Reshaping a minibinder against ribosomal protein uL24

The starting design is a 66-residue minibinder of three helices, set against the strands and loops of uL24, a protein of the bacterial large ribosomal subunit.

Target sequence: MIMKIRKGDTIKVLIGKDKGKTGQVERIFPKTRGVLILSVNEYKRHVKSRARNPASRQGGQKSEIITITKPLPISNVALICPKCKKPTRIGFQIEKGKKIRICKKCSKAID

Starting design: DVRYLIDMIFYIYEKYDILADDYPERIRELAERFERILDQEFIDIDEVEAIRNEVAAIYRRYKAAQ

Modelled complex:
């Protein structure tokens, strides 16, 4: 499976709670068809502390709140072309035996 | 600590992707357990580490078979 979207691309979320948000791709998961996007699909969770000191003045358990980012399905996002700055579909063109990505709106190379 | 937990979560997702085609039933089961762990109000680091260790063991078997 070849993914059209790559790490570093800017994308727009098309569906779901984060619809309309944009972000930069941090990780691609081609075989599970997922994409991890900075600042998108985030959840806050507490981390279970080891018992340090019962008299500890915490704060401490609140200070262990983390933000977890989960992957989104790749079908829920669209690439924002770096050239025309619009959400677009991706085509491919073969140049000198190499496959390059083409923006289907402005026809320019994305790479 | 918190950084260790975040690193394990990324590791688990990365290895799921590498392993999903070769171990589909095992990865599906581990993914279901992992989601339940992450949906808890309080995440138990030891439970996440158990998932990561199981995934790492599968990954070692995968690499040996390549």
């Amino acid at each position: 499976m070849i993914m059209k979207i790559r790490k570093g691309d800017t994308i727009k979320v098309l569906i779901g709670k984060d619809k309309g948000k944009t972000g930069q791709v941090e990780r691609i998961f081609p075989k599970t068809r997922g994409v991890l996007i900075l600042s998108v699909n985030e959840y806050k969770r507490h981390v279970k502390s080891r018992a340090r000191n019962p008299a500890s003045r915490q704060g401490g358990q609140k200070s262990e709140i983390i933000t977890i980012t989960k992957p989104l399905p790749i079908s829920n996002v669209a690439l924002i072309c770096p050239k025309c700055k619009k959400p677009t579909r991706i085509g491919f063109q073969i140049e000198k035996g190499k496959k390059i990505r083409i923006c289907k709106k402005c026809s320019k190379a994305i790479d | 600590d918190v950084r260790y937990l975040i690193d394990m979560i990324f590791y688990i997702y990365e290895k799921y992707d590498i392993l999903a085609d070769d171990y589909p039933e095992r990865i599906r089961e581990l993914a279901e357990r992992f989601e339940r762990i992450l949906d808890q109000e309080f995440i138990d680091i030891d439970e996440v580490e158990a998932i990561r260790n199981e995934v790492a063991a599968i990954y070692r078997r995968y690499k040996a078979a390549q």

All structures here are predictions, and every effect on binding is computed from them rather than measured.

Target residues are always called such, and all others belong to the binder. The first helix lays V2, L5, I9, F10 and Y13 across a nonpolar surface formed by target F29, L36, V47, I66, I68 and P71, while D17 reaches the target loop at K31 and T32. In the second helix, E35 and D39 pair with target K70. The following loop runs alongside a target strand, backbone to backbone. Each step mutates the parent, meaning the best design so far.

Step 1. Does L38->I loosen the binder's predicted hold on the target?

Result: No, the predicted hold is about the same, and the parent stays. At this second-helix position, either isomer touches target K70 and hydrogen-bonds through its backbone to target R45.

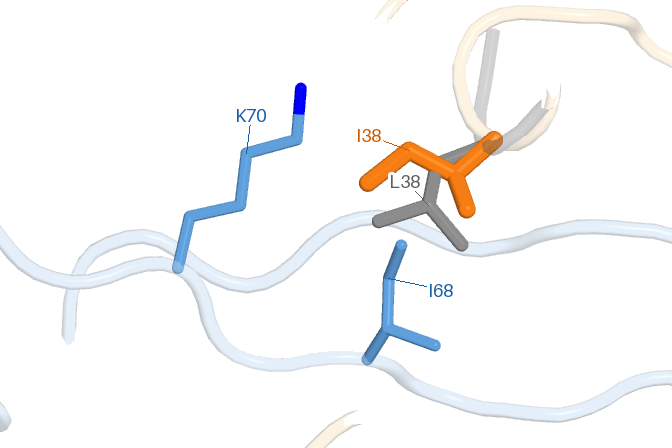
L38->I near target I68 and K70, with the old side chain gray, the new one orange and target residues blue. Throughout, dashed lines are the polar contacts of just the one model drawn; the text goes by what most predictions agree on, which may be fewer bonds.

Step 2. Would Y13->D be expected to mature affinity?

Result: No, it sharply erodes predicted affinity and is dropped. Y13, in the first helix, rests against target F29 and P71, whereas the aspartate variant cannot be placed reliably on the target. A short, charged side chain probably suits these nonpolar rings poorly.

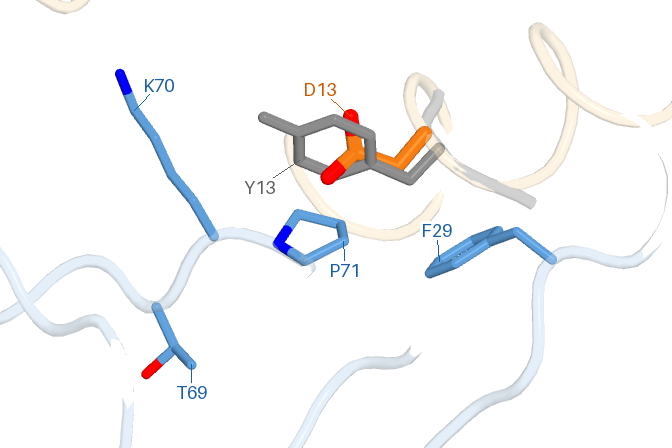
Y13->D beside target F29, T69, K70 and P71.

Step 3. Is it true that the variant with D17->W and F42->N is predicted to bind more poorly than the parent?

Result: Yes, its predicted binding is far poorer, and it is discarded. In the parent, D17 touches target F29 and hydrogen-bonds to target K31 and T32, while loop residue F42 lies against target H46 and K48. The variant yields no trustworthy complex. Tryptophan cannot accept hydrogen bonds as aspartate does, and asparagine lacks a ring, so either mutation could be responsible.

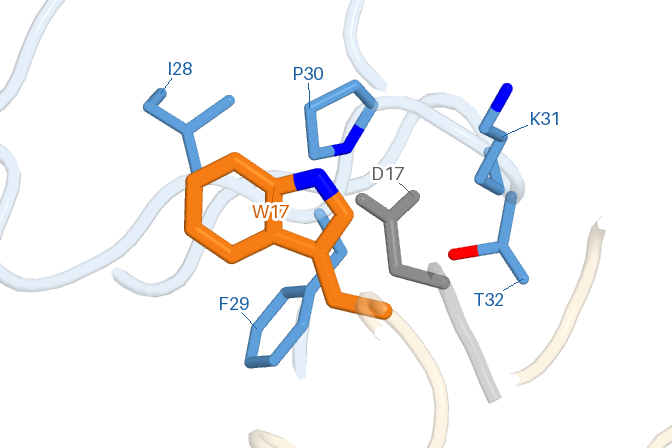
D17->W beside target F29, P30, K31 and T32.

Step 4. How should the variant with D17->S and E35->Q rank against the parent?

Result: Far below it in predicted binding, so neither mutation is kept. The variant's placement is uncertain. Serine may be too short to reproduce the bonds from D17 to the backbone of target K31 and T32, and glutamine lacks the charge that pairs E35 with target K70. This step cannot separate the two effects.

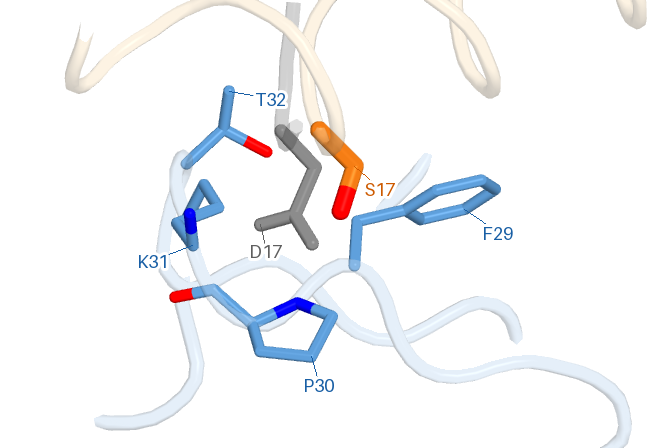
D17->S beside target F29, P30, K31 and T32.

Step 5. Is I6->K a gain-of-affinity mutation in the model?

Result: Yes, predicted affinity improves, and K6 joins the parent. I6, in the first helix, only grazes target I66 and T67. Lysine settles against target I66, presumably using the hydrocarbon part of its long side chain, and F42 gains contact with target S63.

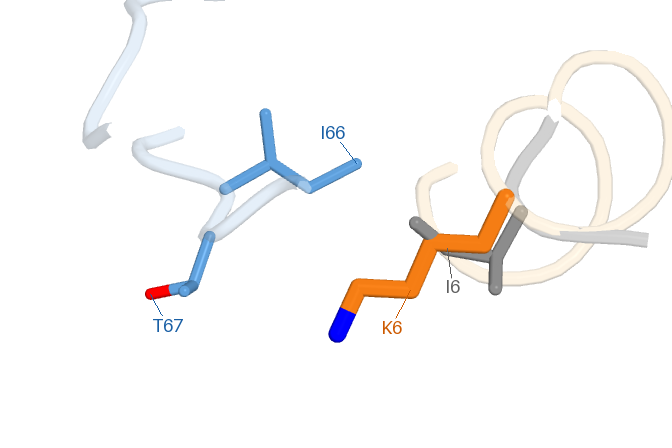
I6->K next to target I66 and T67.

Step 6. Could V2->A weaken the modelled interaction?

Result: Unlikely; it is predicted to strengthen it, and A2 is carried forward. Valine touches target E64 and I66. Alanine still meets target I66 and hydrogen-bonds through its backbone to target E64. Elsewhere, the Q40 backbone gains a bond to target R45, while F42 leaves target S63. Removing a beta-branched residue, which helices tend to disfavor, may help the start of the first helix settle.

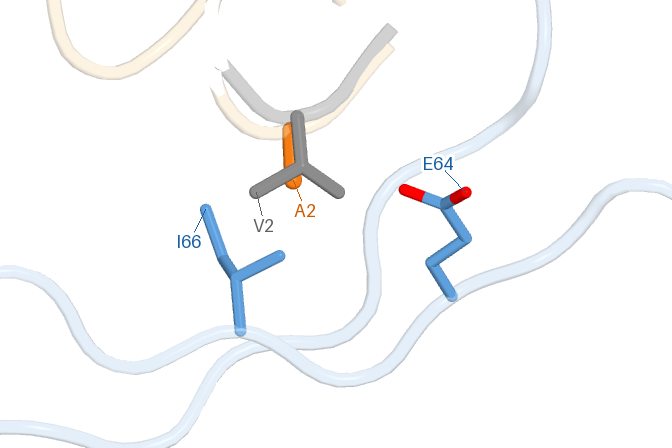
V2->A next to target E64 and I66.

Step 7. Does Y16->A reduce how well the binder is expected to hold on?

Result: No, the predicted hold becomes firmer, and A16 enters the parent. Both residues merely brush target T32, but the backbone of nearby I18 gains a hydrogen bond to target K31. Losing the bulky ring may let this end of the first helix fit the target loop better.

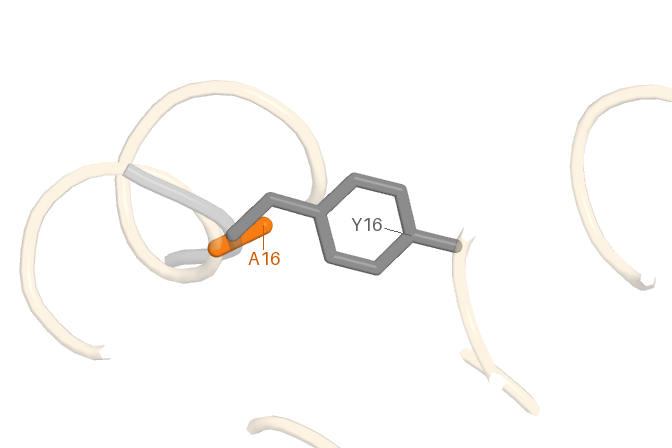
Y16->A, with no target residue close enough to be drawn.

Step 8. Would F42->Y count as affinity-maturing in the model?

Result: No, predicted affinity stays roughly flat, and F42 remains. Either ring lies against target H46 and K48, and the added hydroxyl finds no evident partner.

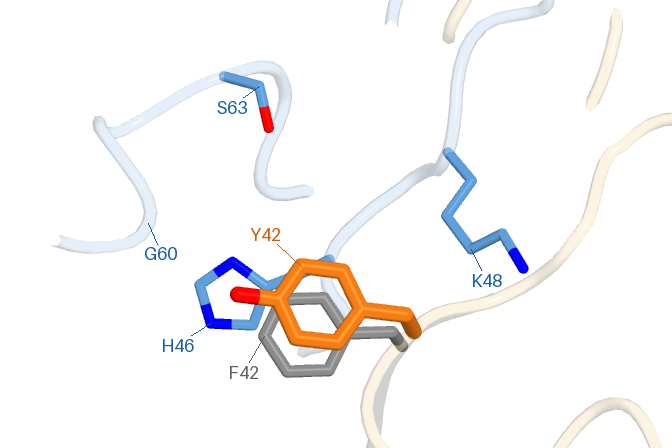
F42->Y among target H46, K48, G60 and S63.

Step 9. Is it true that combining L5->R with A20->P gives poorer predicted binding than the parent?

Result: Yes, predicted binding is much poorer, and the pair is rejected. In the parent, L5 nestles against target V47 and I66, while A20 skims target K31 and T32. No dependable bound arrangement emerges for the variant. Arginine brings charge to a nonpolar patch and proline can distort the first helix, so either or both may be at fault.

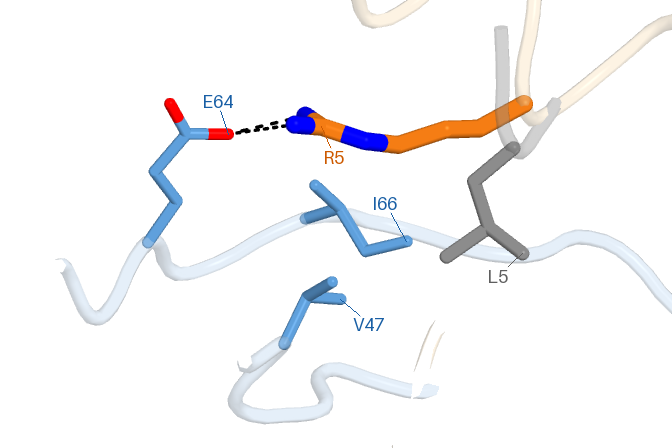
L5->R beside target V47, E64 and I66.

Step 10. Where should the Q40->N variant rank against the parent?

Result: About level in predicted binding, so Q40 stays. This loop position bonds to target R45 through its backbone, which asparagine does too. The bond from A2 to target E64 disappears without evident cost.

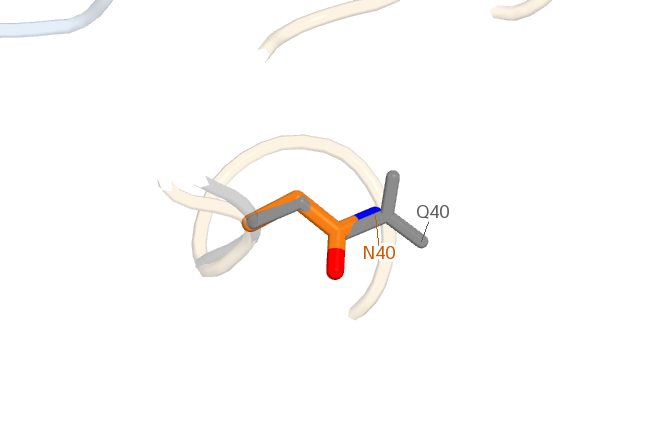
Q40->N, with no target residue near enough to appear.

Step 11. Do F10->G and D44->H together bring a predicted gain of affinity?

Result: No, computed affinity is essentially unchanged, and neither is adopted. Glycine gives up the first-helix contacts of F10 with target R27 and L36, while loop position 44 stays at the fringe of target K48. The ring appears dispensable, although compensation by histidine cannot be excluded.

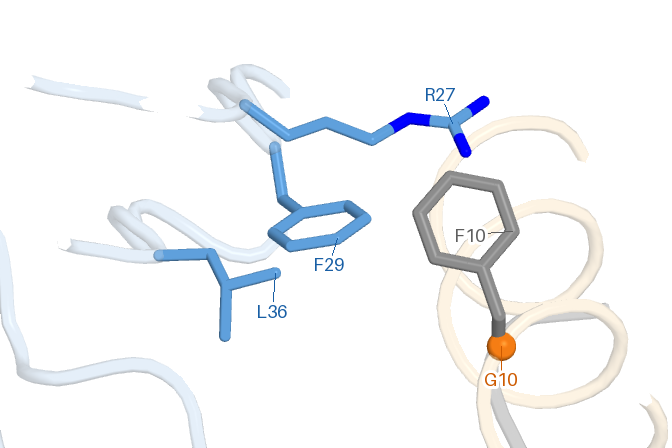
F10->G near target R27, F29 and L36.

Step 12. Could Y13->V weaken the predicted interaction?

Result: Yes, it is expected to weaken it, and Y13 is retained. Valine still touches target F29 but no longer reaches target P71, and I9 loses contact with target I68. Nonpolar character alone seems insufficient here without enough reach.

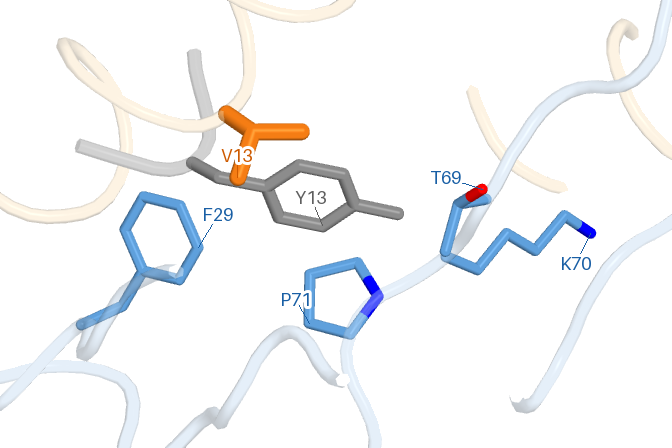
Y13->V beside target F29, T69, K70 and P71.

Step 13. Does D39->Q loosen the modelled hold on the target?

Result: No, the predicted hold is much the same, and the parent stands. The salt bridge from D39 to target K70 gives way to glancing contact with target R45 and K70, and A2 loses its bond to target E64. This second-helix charge seems optional, perhaps because E35 remains.

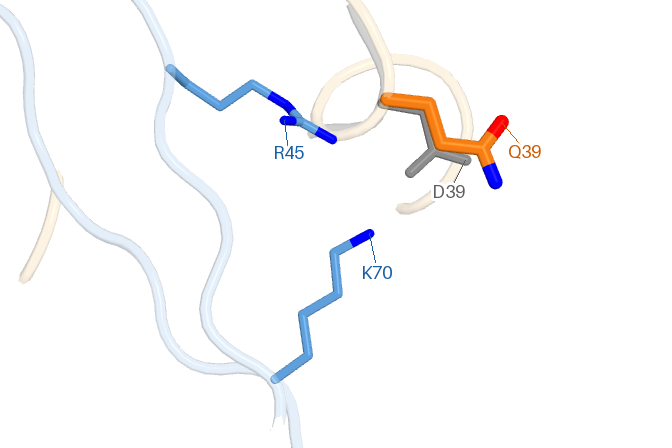
D39->Q near target R45 and K70.

Step 14. Would E35->V be expected to mature affinity?

Result: No, it erodes predicted affinity and is dropped. Valine loses the salt bridge to target K70 and makes no lasting contact in exchange. Set beside step 13, this suggests that E35 is that lysine's more important partner.

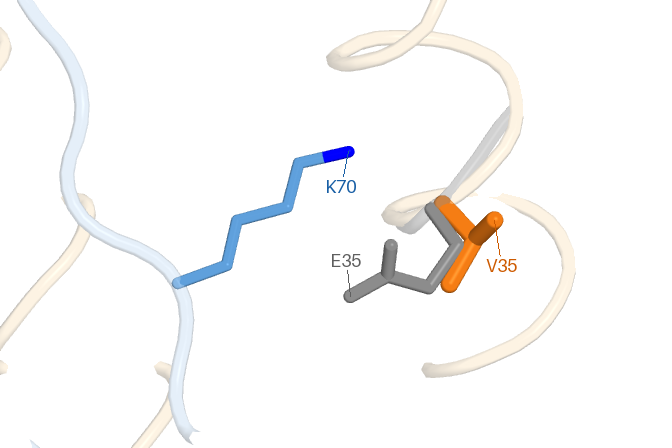
E35->V near target K70.

Step 15. Is it true that the A2->L variant is predicted to bind more poorly than the parent?

Result: No, predicted binding is comparable, and A2 stays. Leucine trades the backbone bond to target E64 for packing against target V47, E64 and I66, while L38 loses touch with target I68. Since a larger residue is tolerated, valine's earlier disadvantage may reflect its branching more than its size.

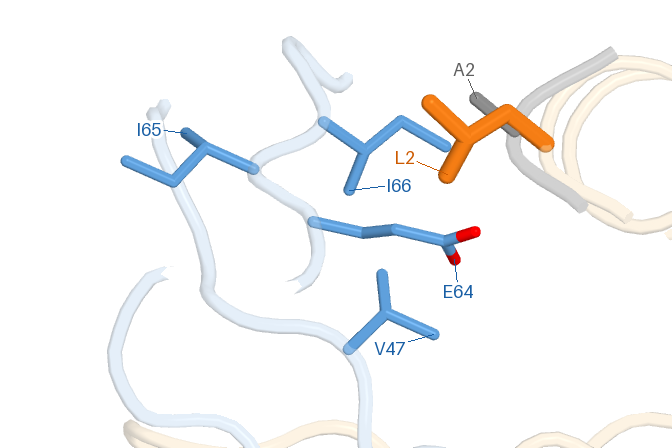
A2->L among target V47, E64, I65 and I66.

Step 16. How should the Y4->H variant rank against the parent?

Result: Roughly level in computed binding, so Y4 remains. This first-helix tyrosine only grazes target R50, and histidine has no consistent contact. Salt bridges from D46 and E49 to target R50 also vanish, suggesting that they contribute little.

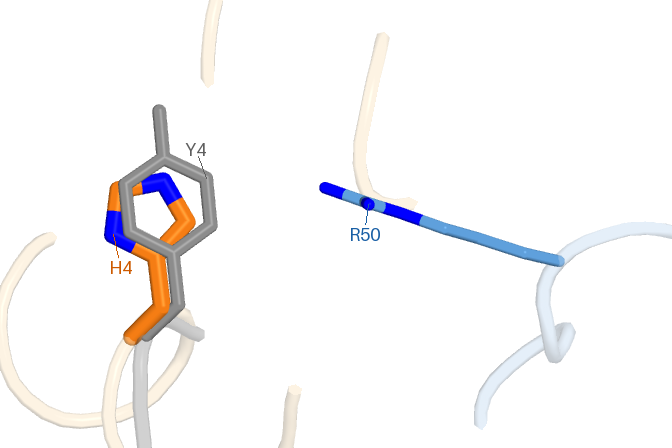
Y4->H near target R50.

Step 17. Are D1->S and F10->M a gain-of-affinity pair in the model?

Result: Yes, predicted affinity improves, and both are carried forward. The terminal serine brushes target E64 as aspartate does, and methionine keeps phenylalanine's contacts with target R27 and L36. Farther away, E41 gains packing against target H46. The local contacts do not explain the gain, and neither mutation can be credited alone.

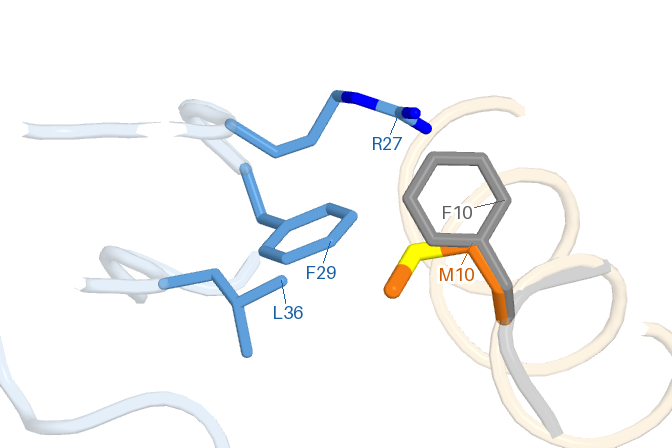
F10->M near target R27, F29 and L36.

Step 18. Could Y13->I together with L38->I weaken the modelled interaction?

Result: Unlikely; it is predicted to stay similar, and the parent is kept. Unlike valine, I13 reaches both target F29 and P71, supporting the idea that reach matters more than aromaticity. I38 preserves the contacts with target R45, I68 and K70, though M10 slips away from target L36.

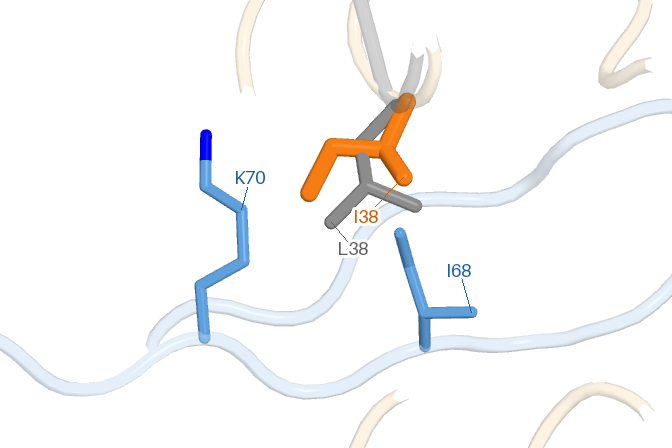
L38->I beside target I68 and K70.

The best design overall comes from step 17 and carries D1->S, V2->A, I6->K, F10->M and Y16->A. It is predicted to bind far better than the starting design, and its interface is modelled with confidence.

Final design: SARYLKDMIMYIYEKADILADDYPERIRELAERFERILDQEFIDIDEVEAIRNEVAAIYRRYKAAQ

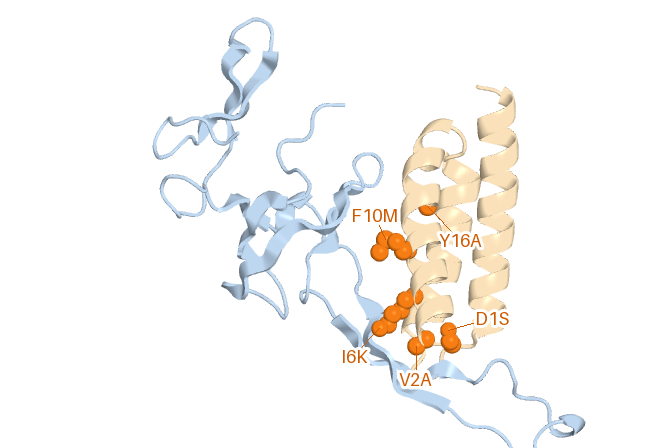
The whole final complex, with the target pale blue, the binder pale orange and the side chains that differ from the start as orange spheres.

Against this target, the predictions favor a first helix with a nonpolar face: L5 against target V47 and I66, I9 against target I68, and a residue at position 13, such as tyrosine or isoleucine, long enough to span target F29 and P71. They also favor glutamate at position 35, opposite target K70. The best model retains the hydrogen bonds from D17 to target K31 and T32, and the backbone pairing of E41 and I43 with target H46 and K48. The case for L5 and D17 is less direct, since each is changed only alongside another mutation.

Around this core, the predictions favor alanine or leucine at position 2, lysine at 6, alanine at 16, and serine at 1 combined with methionine at 10. Positions 4, 38, 39, 40 and 42 tolerate the replacements tried. The models argue against a short side chain at 13, especially a charged one, and against trading the acid at 35 for valine. More tentatively, they warn against replacing D17, putting charge at 5 or placing proline at 20.